Q: How does the starting design, an 84-residue minibinder, sit on its target, 30S ribosomal protein S15 from unclassified Candidatus Naiadarchaeales?

Target: MISARKPKAKKEKKSIELTLSQKEAEDAIIELGRSGIAAEKIGQILKDEHGVQSVQELTGKKISKILSENGASPKLPADMDSLMKSALAIKKHLIKHKSDTAARYGLLLTESKIRKLSRYYRRSRVLPPDWKYESEVQV

Starting design: GGPWKTFIATKSDEEILEELEKMLDDSIYEVEYLGPDPKDENYGKRATMTRTMVKAFFARALKFLEEEYDEDDKLEIRIRRLDQ

In silico complex, binder last:
């Protein structure tokens, strides 16, 4: 009989820790988003499989904000992607040049086009039906 | 998904991390934890993971095995590709 190396009396053994830290959760969100997984699904994965009940409570940010800040938003149709990049460029310009009324008007037009196009793509199932354009920069 | 690949590790098995690093790419994986105690509340749980998460999980699992178990104990982790 081979020597047993286990204790004679079993003590309550610890379970492996499977929860994510703040940094691990943020990194996971970025990587899952870059692989093409939608923010709603990422949240479900973290909640159901990794024990993160609230990403906002753990990280201080919404999943969509983490994704947009790191360039990991879901792949968009080329026309939407171009419009969203243009809107971002105008927002960055307006931070430096707050009194530029022509740029402010251009931003309004660009965001209107984004919202109209998003309704079309949601109706045609190219985007999820709960997709929303979030404008986080006040200009 | 893809076929399952099984990793069986003991306390001193450091080669498993090198093998893992060679096989992982930027795919999304499903990982199943099967060790070493079937009564562990996490036994048999599955989770969706990226390459980085898989590496961190294996490192954590090997450290857990080293700290909480003896040389004769083994853990099993199964992994498969989901996004291909």
């Amino acid at each position: 009989m081979i020597s047993a190396r286990k204790p004679k009396a079993k003590k309550e053994k610890k379970s492996i820790e499977l929860t994510l830290s703040q940094k691990e959760a943020e990194d996971a969100i970025i990587e899952l988003g870059r692989s093409g997984i939608a923010a709603e699904k990422i949240g479900q994965i973290l909640k159901d499989e990794h024990g993160v009940q609230s990403v906002q409570e753990l990280t201080g940010k919404k999943i969509s904000k983490i994704l947009s800040e790191n360039g990991a938003s879901p792949k968009l149709p080329a026309d939407m992607d171009s419009l969203m990049k243009s809107a971002l460029a105008i927002k960055k310009h307006l931070i430096k040049h707050k009194s530029d009324t022509a740029a402010r008007y251009g931003l309004l037009l660009t965001e209107s086009k984004i919202r109209k196009l998003s309704r079309y793509y949601r109706r045609s199932r190219v985007l999820p039906p709960d997709w929303k354009y979030e404008s986080e920069v006040q200009v | 998904g893809g076929p399952w690949k099984t990793f069986i590790a003991t306390k001193s098995d450091e080669e498993i991390l090198e093998e893992l690093e060679k096989m992982l790419d930027d795919s999304i994986y499903e990982v199943e934890y099967l060790g070493p105690d079937p009564k562990d509340e996490n036994y048999g749980k599955r989770a969706t993971m990226t390459r980085t998460m898989v590496k961190a999980f294996f490192a954590r699992a090997l450290k857990f095995l080293e700290e909480e178990y003896d040389e004769d104990d083994k853990l099993e982790i199964r992994i498969r590709r989901l996004d291909q």

A: All structures and binding effects here are computed, not measured. Binder loop residues 40–42 and F64, on the second helix, meet the target's K14–L18 loop. The binder's third strand lies along target E49 and H50, while its T50 and T52 hydrogen-bond to helical target E31.

Q: The first step is T48K+Y69W+D72Q. Strand residue T48 hydrogen-bonds to target E49 and H50, Y69 grazes target K14, and D72 has no steady partner. Does this reduce predicted affinity?

A: Yes, it does. K48 keeps the backbone hydrogen bonds and forms a salt bridge with target E49, Q72 touches target R5, and W69 finds no partner. These contacts don't explain the decline.

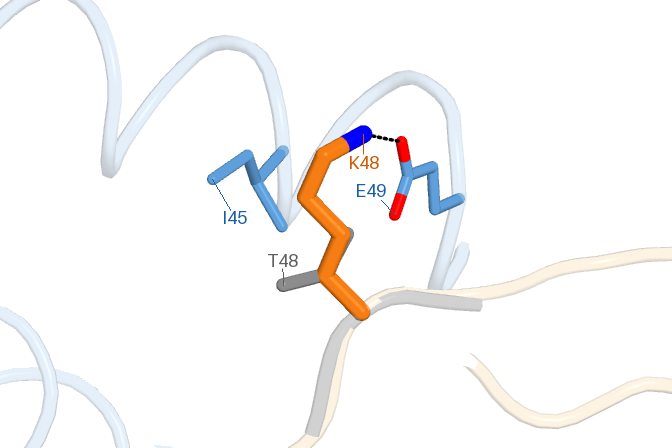
T48K beside target I45 and E49, with the old side chain gray, the new one orange and target residues blue. In every panel, a dashed line is a polar contact in that particular model; a bond that most other predictions lack is treated as absent in the text.

Q: R46 and A47, where the third strand begins, only brush the target near E49. Would R46P+A47K change predicted binding?

A: Yes, it strengthens it, and this becomes the working design. K47 rests against target L18 and H50 and hydrogen-bonds to the E49 backbone. Lysine's reach may fill space that alanine leaves empty, and proline may stiffen the loop, but their effects can't be separated.

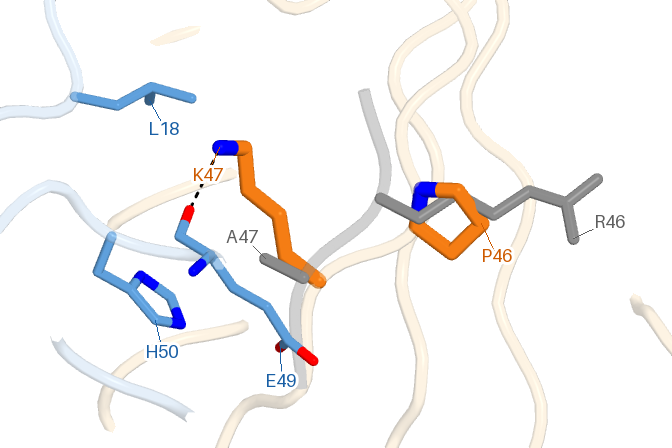
R46P+A47K with target L18, E49 and H50.

Q: D40 hydrogen-bonds to the target's I16 backbone, and F64 covers target K14–I16. Is the binder predicted to be worse after D40E+F64A?

A: Yes, far worse. E40 bonds to target S15 instead, A64 scarcely reaches I16, and binder E41 and N42 lose contacts there. Removing the large ring probably leaves this loop poorly supported.

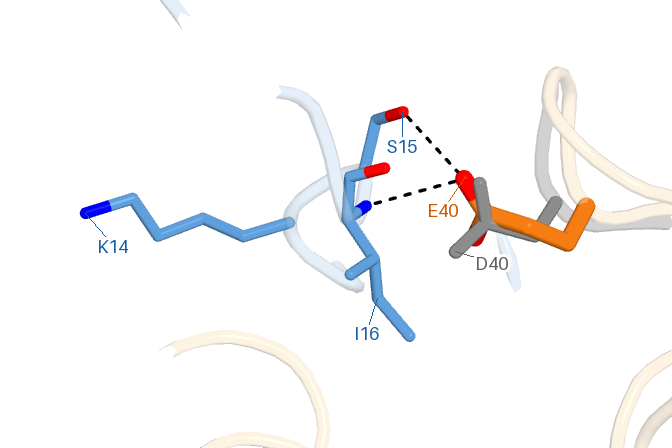
D40E with target K14, S15 and I16.

Q: T50 hydrogen-bonds to target E31, M53 touches target L20, A28 and H50, and Y69 is now free. Does T50H+M53L+Y69H lower expected affinity?

A: Yes, sharply. The new histidine at 50 touches target E31 without a hydrogen bond, and binder T52 loses its bond too. L53 lets go of target A28 and H50, while H69 stays free. A small hydroxyl and flexible methionine may fit these helices better.

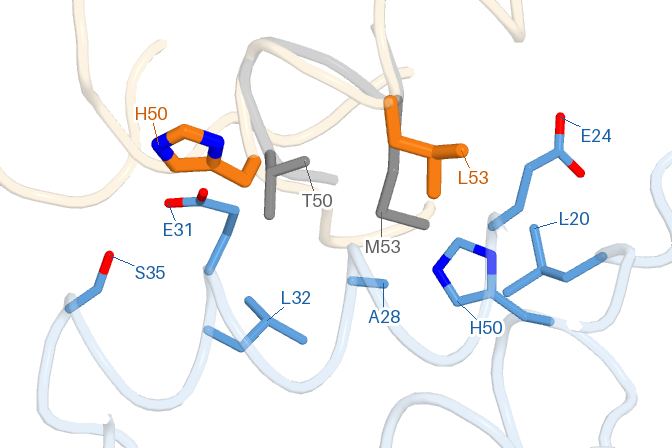
T50H+M53L with target residues including L20, A28, E31 and H50.

Q: P46 grazes target E49, while K47 bonds to that residue's backbone. Would P46R+K47F bind any differently in the model?

A: Yes, more weakly. R46 still only grazes, and F47 touches target L18, E49 and H50 but cannot donate a side-chain hydrogen bond. Binder D40 and E41 also lose hydrogen bonds, so the effect may spread beyond this spot.

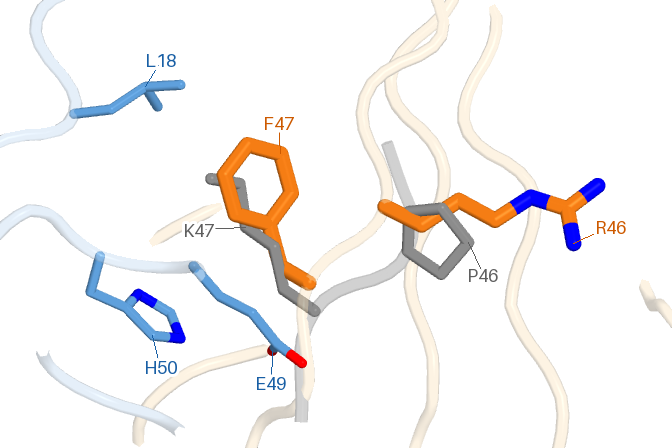
P46R+K47F with target L18, E49 and H50.

Q: D40 holds target S15 and I16, and helical R60 forms a salt bridge with target E24. Does D40E+R60K make a poorer predicted binder?

A: Yes, it binds worse. K60 keeps the salt bridge, but E40 barely reaches the target and binder E41 releases S15. Glutamate's extra carbon may disturb the binder loop.

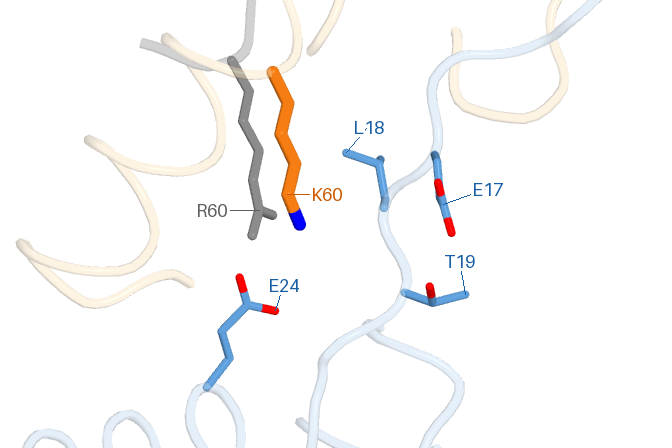
R60K with target E17, L18, T19 and E24.

Q: Loop residue N42 hydrogen-bonds to the target's I16 backbone, and R60 pairs with target E24. Does N42K+R60I cut predicted affinity?

A: Yes, heavily. No reliable bound arrangement emerges, so new contacts can't be read. Losing asparagine's short, backbone-binding amide is one possible cause.

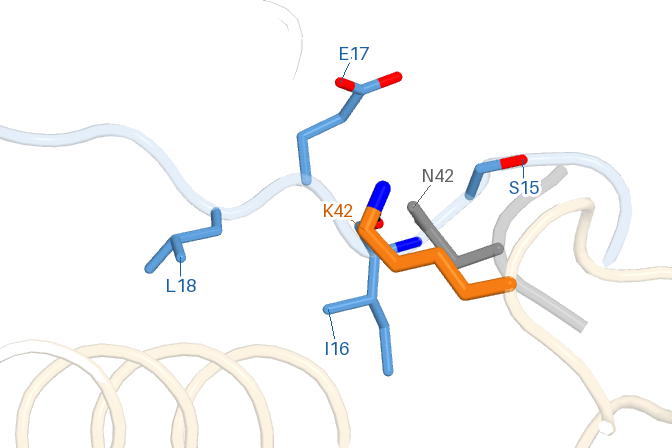
N42K with target S15, I16, E17 and L18.

Q: E41 holds target S15, T50 bonds to target E31, and F64 covers target K14–I16. Would E41H+T50K+F64S alter expected binding?

A: Yes, it is much weaker, and the binder's placement is uncertain. Changing the loop-facing and helix-facing regions together may remove too much support.

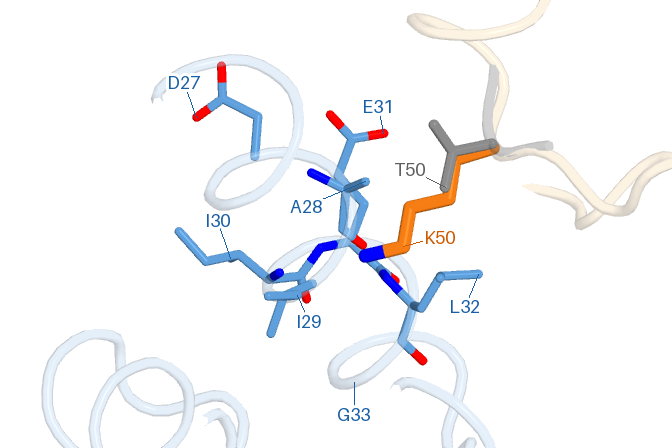
T50K laid onto the earlier design's pose, near target A28, E31 and L32.

Q: With R60 at target E24, F64 on target K14–I16 and Y69 free, is R60V+F64L+Y69H modelled as worse?

A: Yes, plainly. V60 touches target I16, L64 keeps K14 and I16, and H69 hydrogen-bonds to K13. However, binder N42 and K47 no longer lie against target L18, which may outweigh the gains.

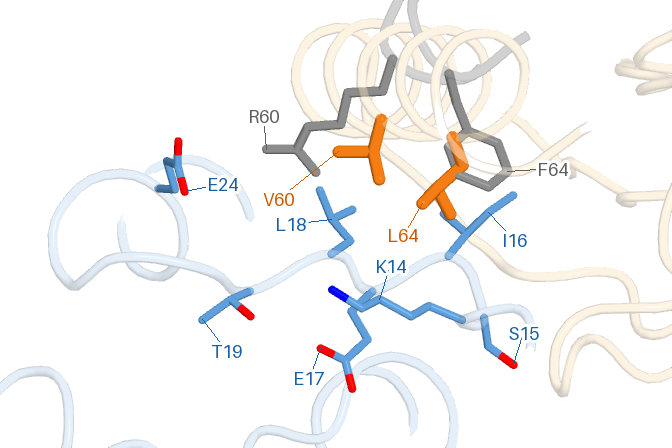
R60V+F64L with target residues including K14, I16, L18 and E24.

Q: T50V+R60M+F64M replaces the partners of target E31, E24 and K14–I16, respectively. Does it reduce computed affinity?

A: Yes, greatly, and the binder shifts. V50 keeps its packing but has no hydroxyl for target E31. M60 lies along target I16–L18, and M64 retains only I16. Greasy contacts seem a poor exchange for the lost bonds and ring.

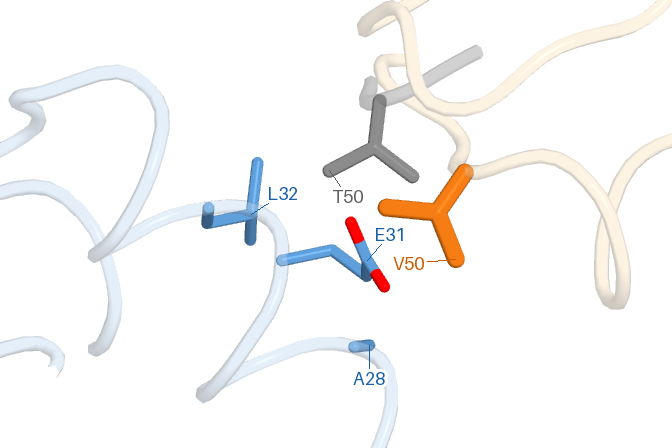
T50V with target A28, E31 and L32.

Q: Loop residue K39 is free, helical F57 rests on target L18, and R60 pairs with target E24. Would K39E+F57L+R60Q change predicted binding?

A: Yes, it is stronger, and this becomes the working design. E39 stays free, L57 keeps target L18, and Q60 touches L18 and hydrogen-bonds to the T19 backbone. Binder T52 gains contacts with target E24, D27 and E31, though K47 keeps only H50. A smaller side chain and a neutral amide may seat the helix better, but no substitution is isolated.

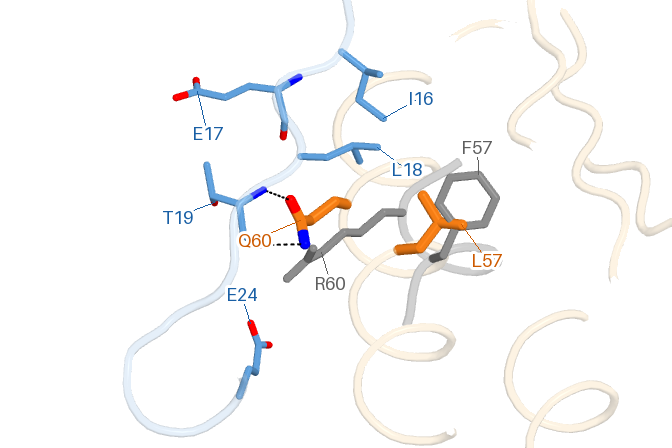
F57L+R60Q with target residues including L18, T19 and E24.

Q: E39 is free, K47 touches target H50, and F64 covers target K14–I16. Is the predicted binder worse after E39K+K47F+F64L?

A: Yes, much worse. K39 stays free, F47 trades target H50 for L18 and E49, and L64 keeps only I16. Binder T52 also leaves target E24 and D27. Leucine probably covers the loop less well than the ring.

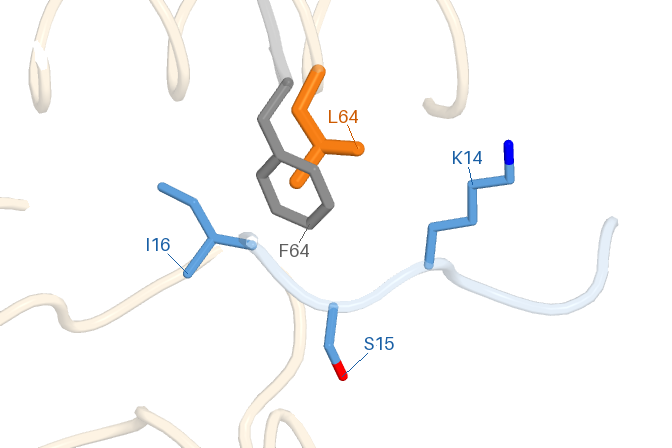
F64L with target K14, S15 and I16.

Q: Strand residue Y33 touches target I16, L57 touches target L18, and helical E68 is now free. Does Y33V+L57F+E68D lower modelled affinity?

A: Yes, by a lot. V33 keeps target I16, F57 spreads over I16–L18, and D68 forms a salt bridge with K14. But the binder moves, and its N42 loses packing against I16 and L18. The changes in bulk may unsettle that loop.

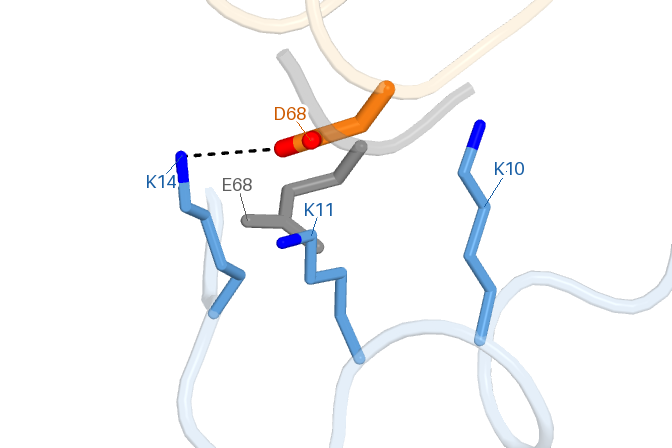
E68D with target K10, K11 and K14.

Q: D40 holds target S15 and I16, while loop residues D70 and D73 are free. Would D40E+D70P+D73E bind differently in the predictions?

A: Yes, more weakly. E40 keeps aspartate's contacts, and P70 and E73 make none. Yet binder E41 loses target S15, as in every step containing D40E, again suggesting that the longer side chain disturbs its neighbors.

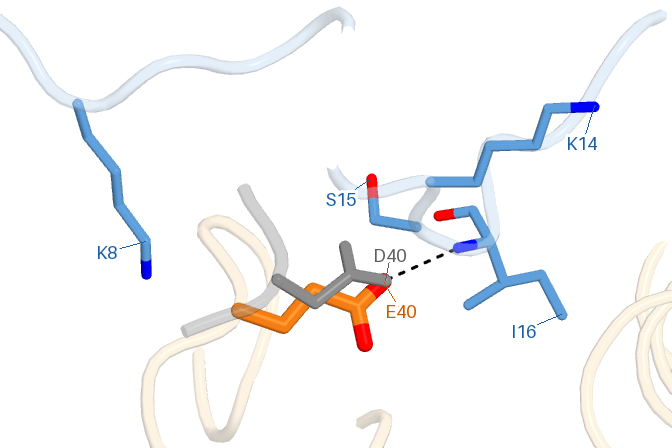
D40E with target K8, K14, S15 and I16.

Q: D40 and N42 bond to the target's I16 backbone, with F64 alongside. Is D40Y+N42M+F64L expected to be worse?

A: Yes, far worse, with no dependable binding position. Replacing these short polar residues with bulkier, greasier ones probably undoes the hold on the target loop.

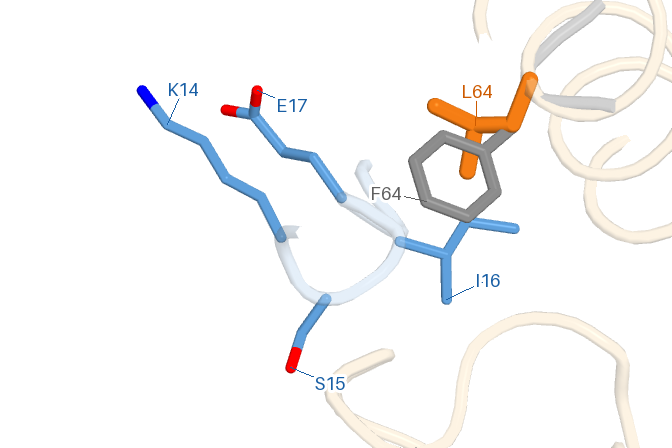
F64L laid onto the earlier design's pose, with target K14, S15, I16 and E17.

Q: K47 touches target H50, helical R51 grazes target E31, and E68 is free. Does K47F+R51E+E68V reduce predicted affinity?

A: Yes, severely, and the model cannot place the binder with confidence. E51 might repel target E31, although K47F also appears in other weakened variants.

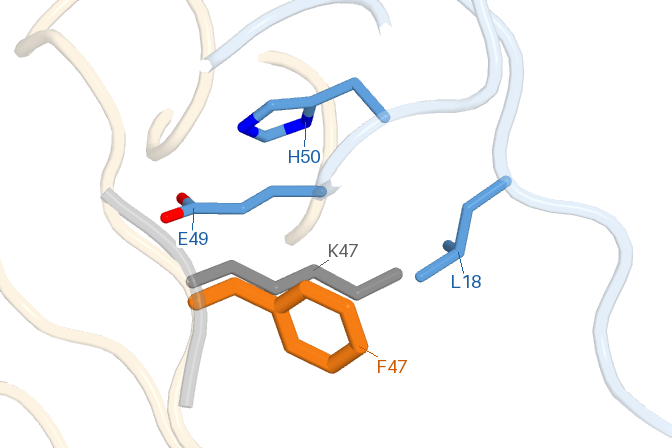
K47F laid onto the earlier design's pose, with target L18, E49 and H50.

Q: Which design is best overall?

A: The one from step 11, carrying K39E+R46P+A47K+F57L+R60Q. It is predicted to bind far better than the start, with a confidently modelled interface.

Final design: GGPWKTFIATKSDEEILEELEKMLDDSIYEVEYLGPDPEDENYGKPKTMTRTMVKALFAQALKFLEEEYDEDDKLEIRIRRLDQ

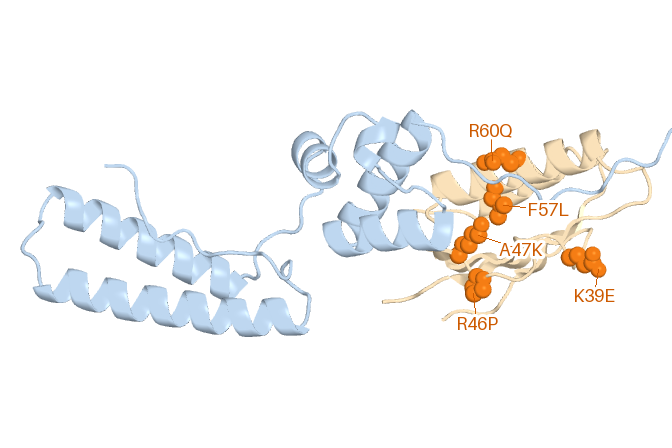
The final complex, with the target pale blue, the binder pale orange and side chains that differ from the start as orange spheres.

Q: What does this target want from a binder?

A: Along the target's K14–T19 loop, the predictions favor short polar D40 and N42 bonding to the backbone, a broad ring at 64, leucine at 57 and glutamine at 60. Against the target's helices, they favor threonines at 50 and 52 for E31, methionine at 53, and K47 and T48 beside target E49 and H50.

They disfavor lengthening binder residues 40 or 42, shrinking 64, removing the hydroxyl at 50 and putting phenylalanine at 47, though these substitutions all come bundled with others. New salt bridges don't guarantee a gain: the favored design gives one up while keeping its hold on the target's backbone.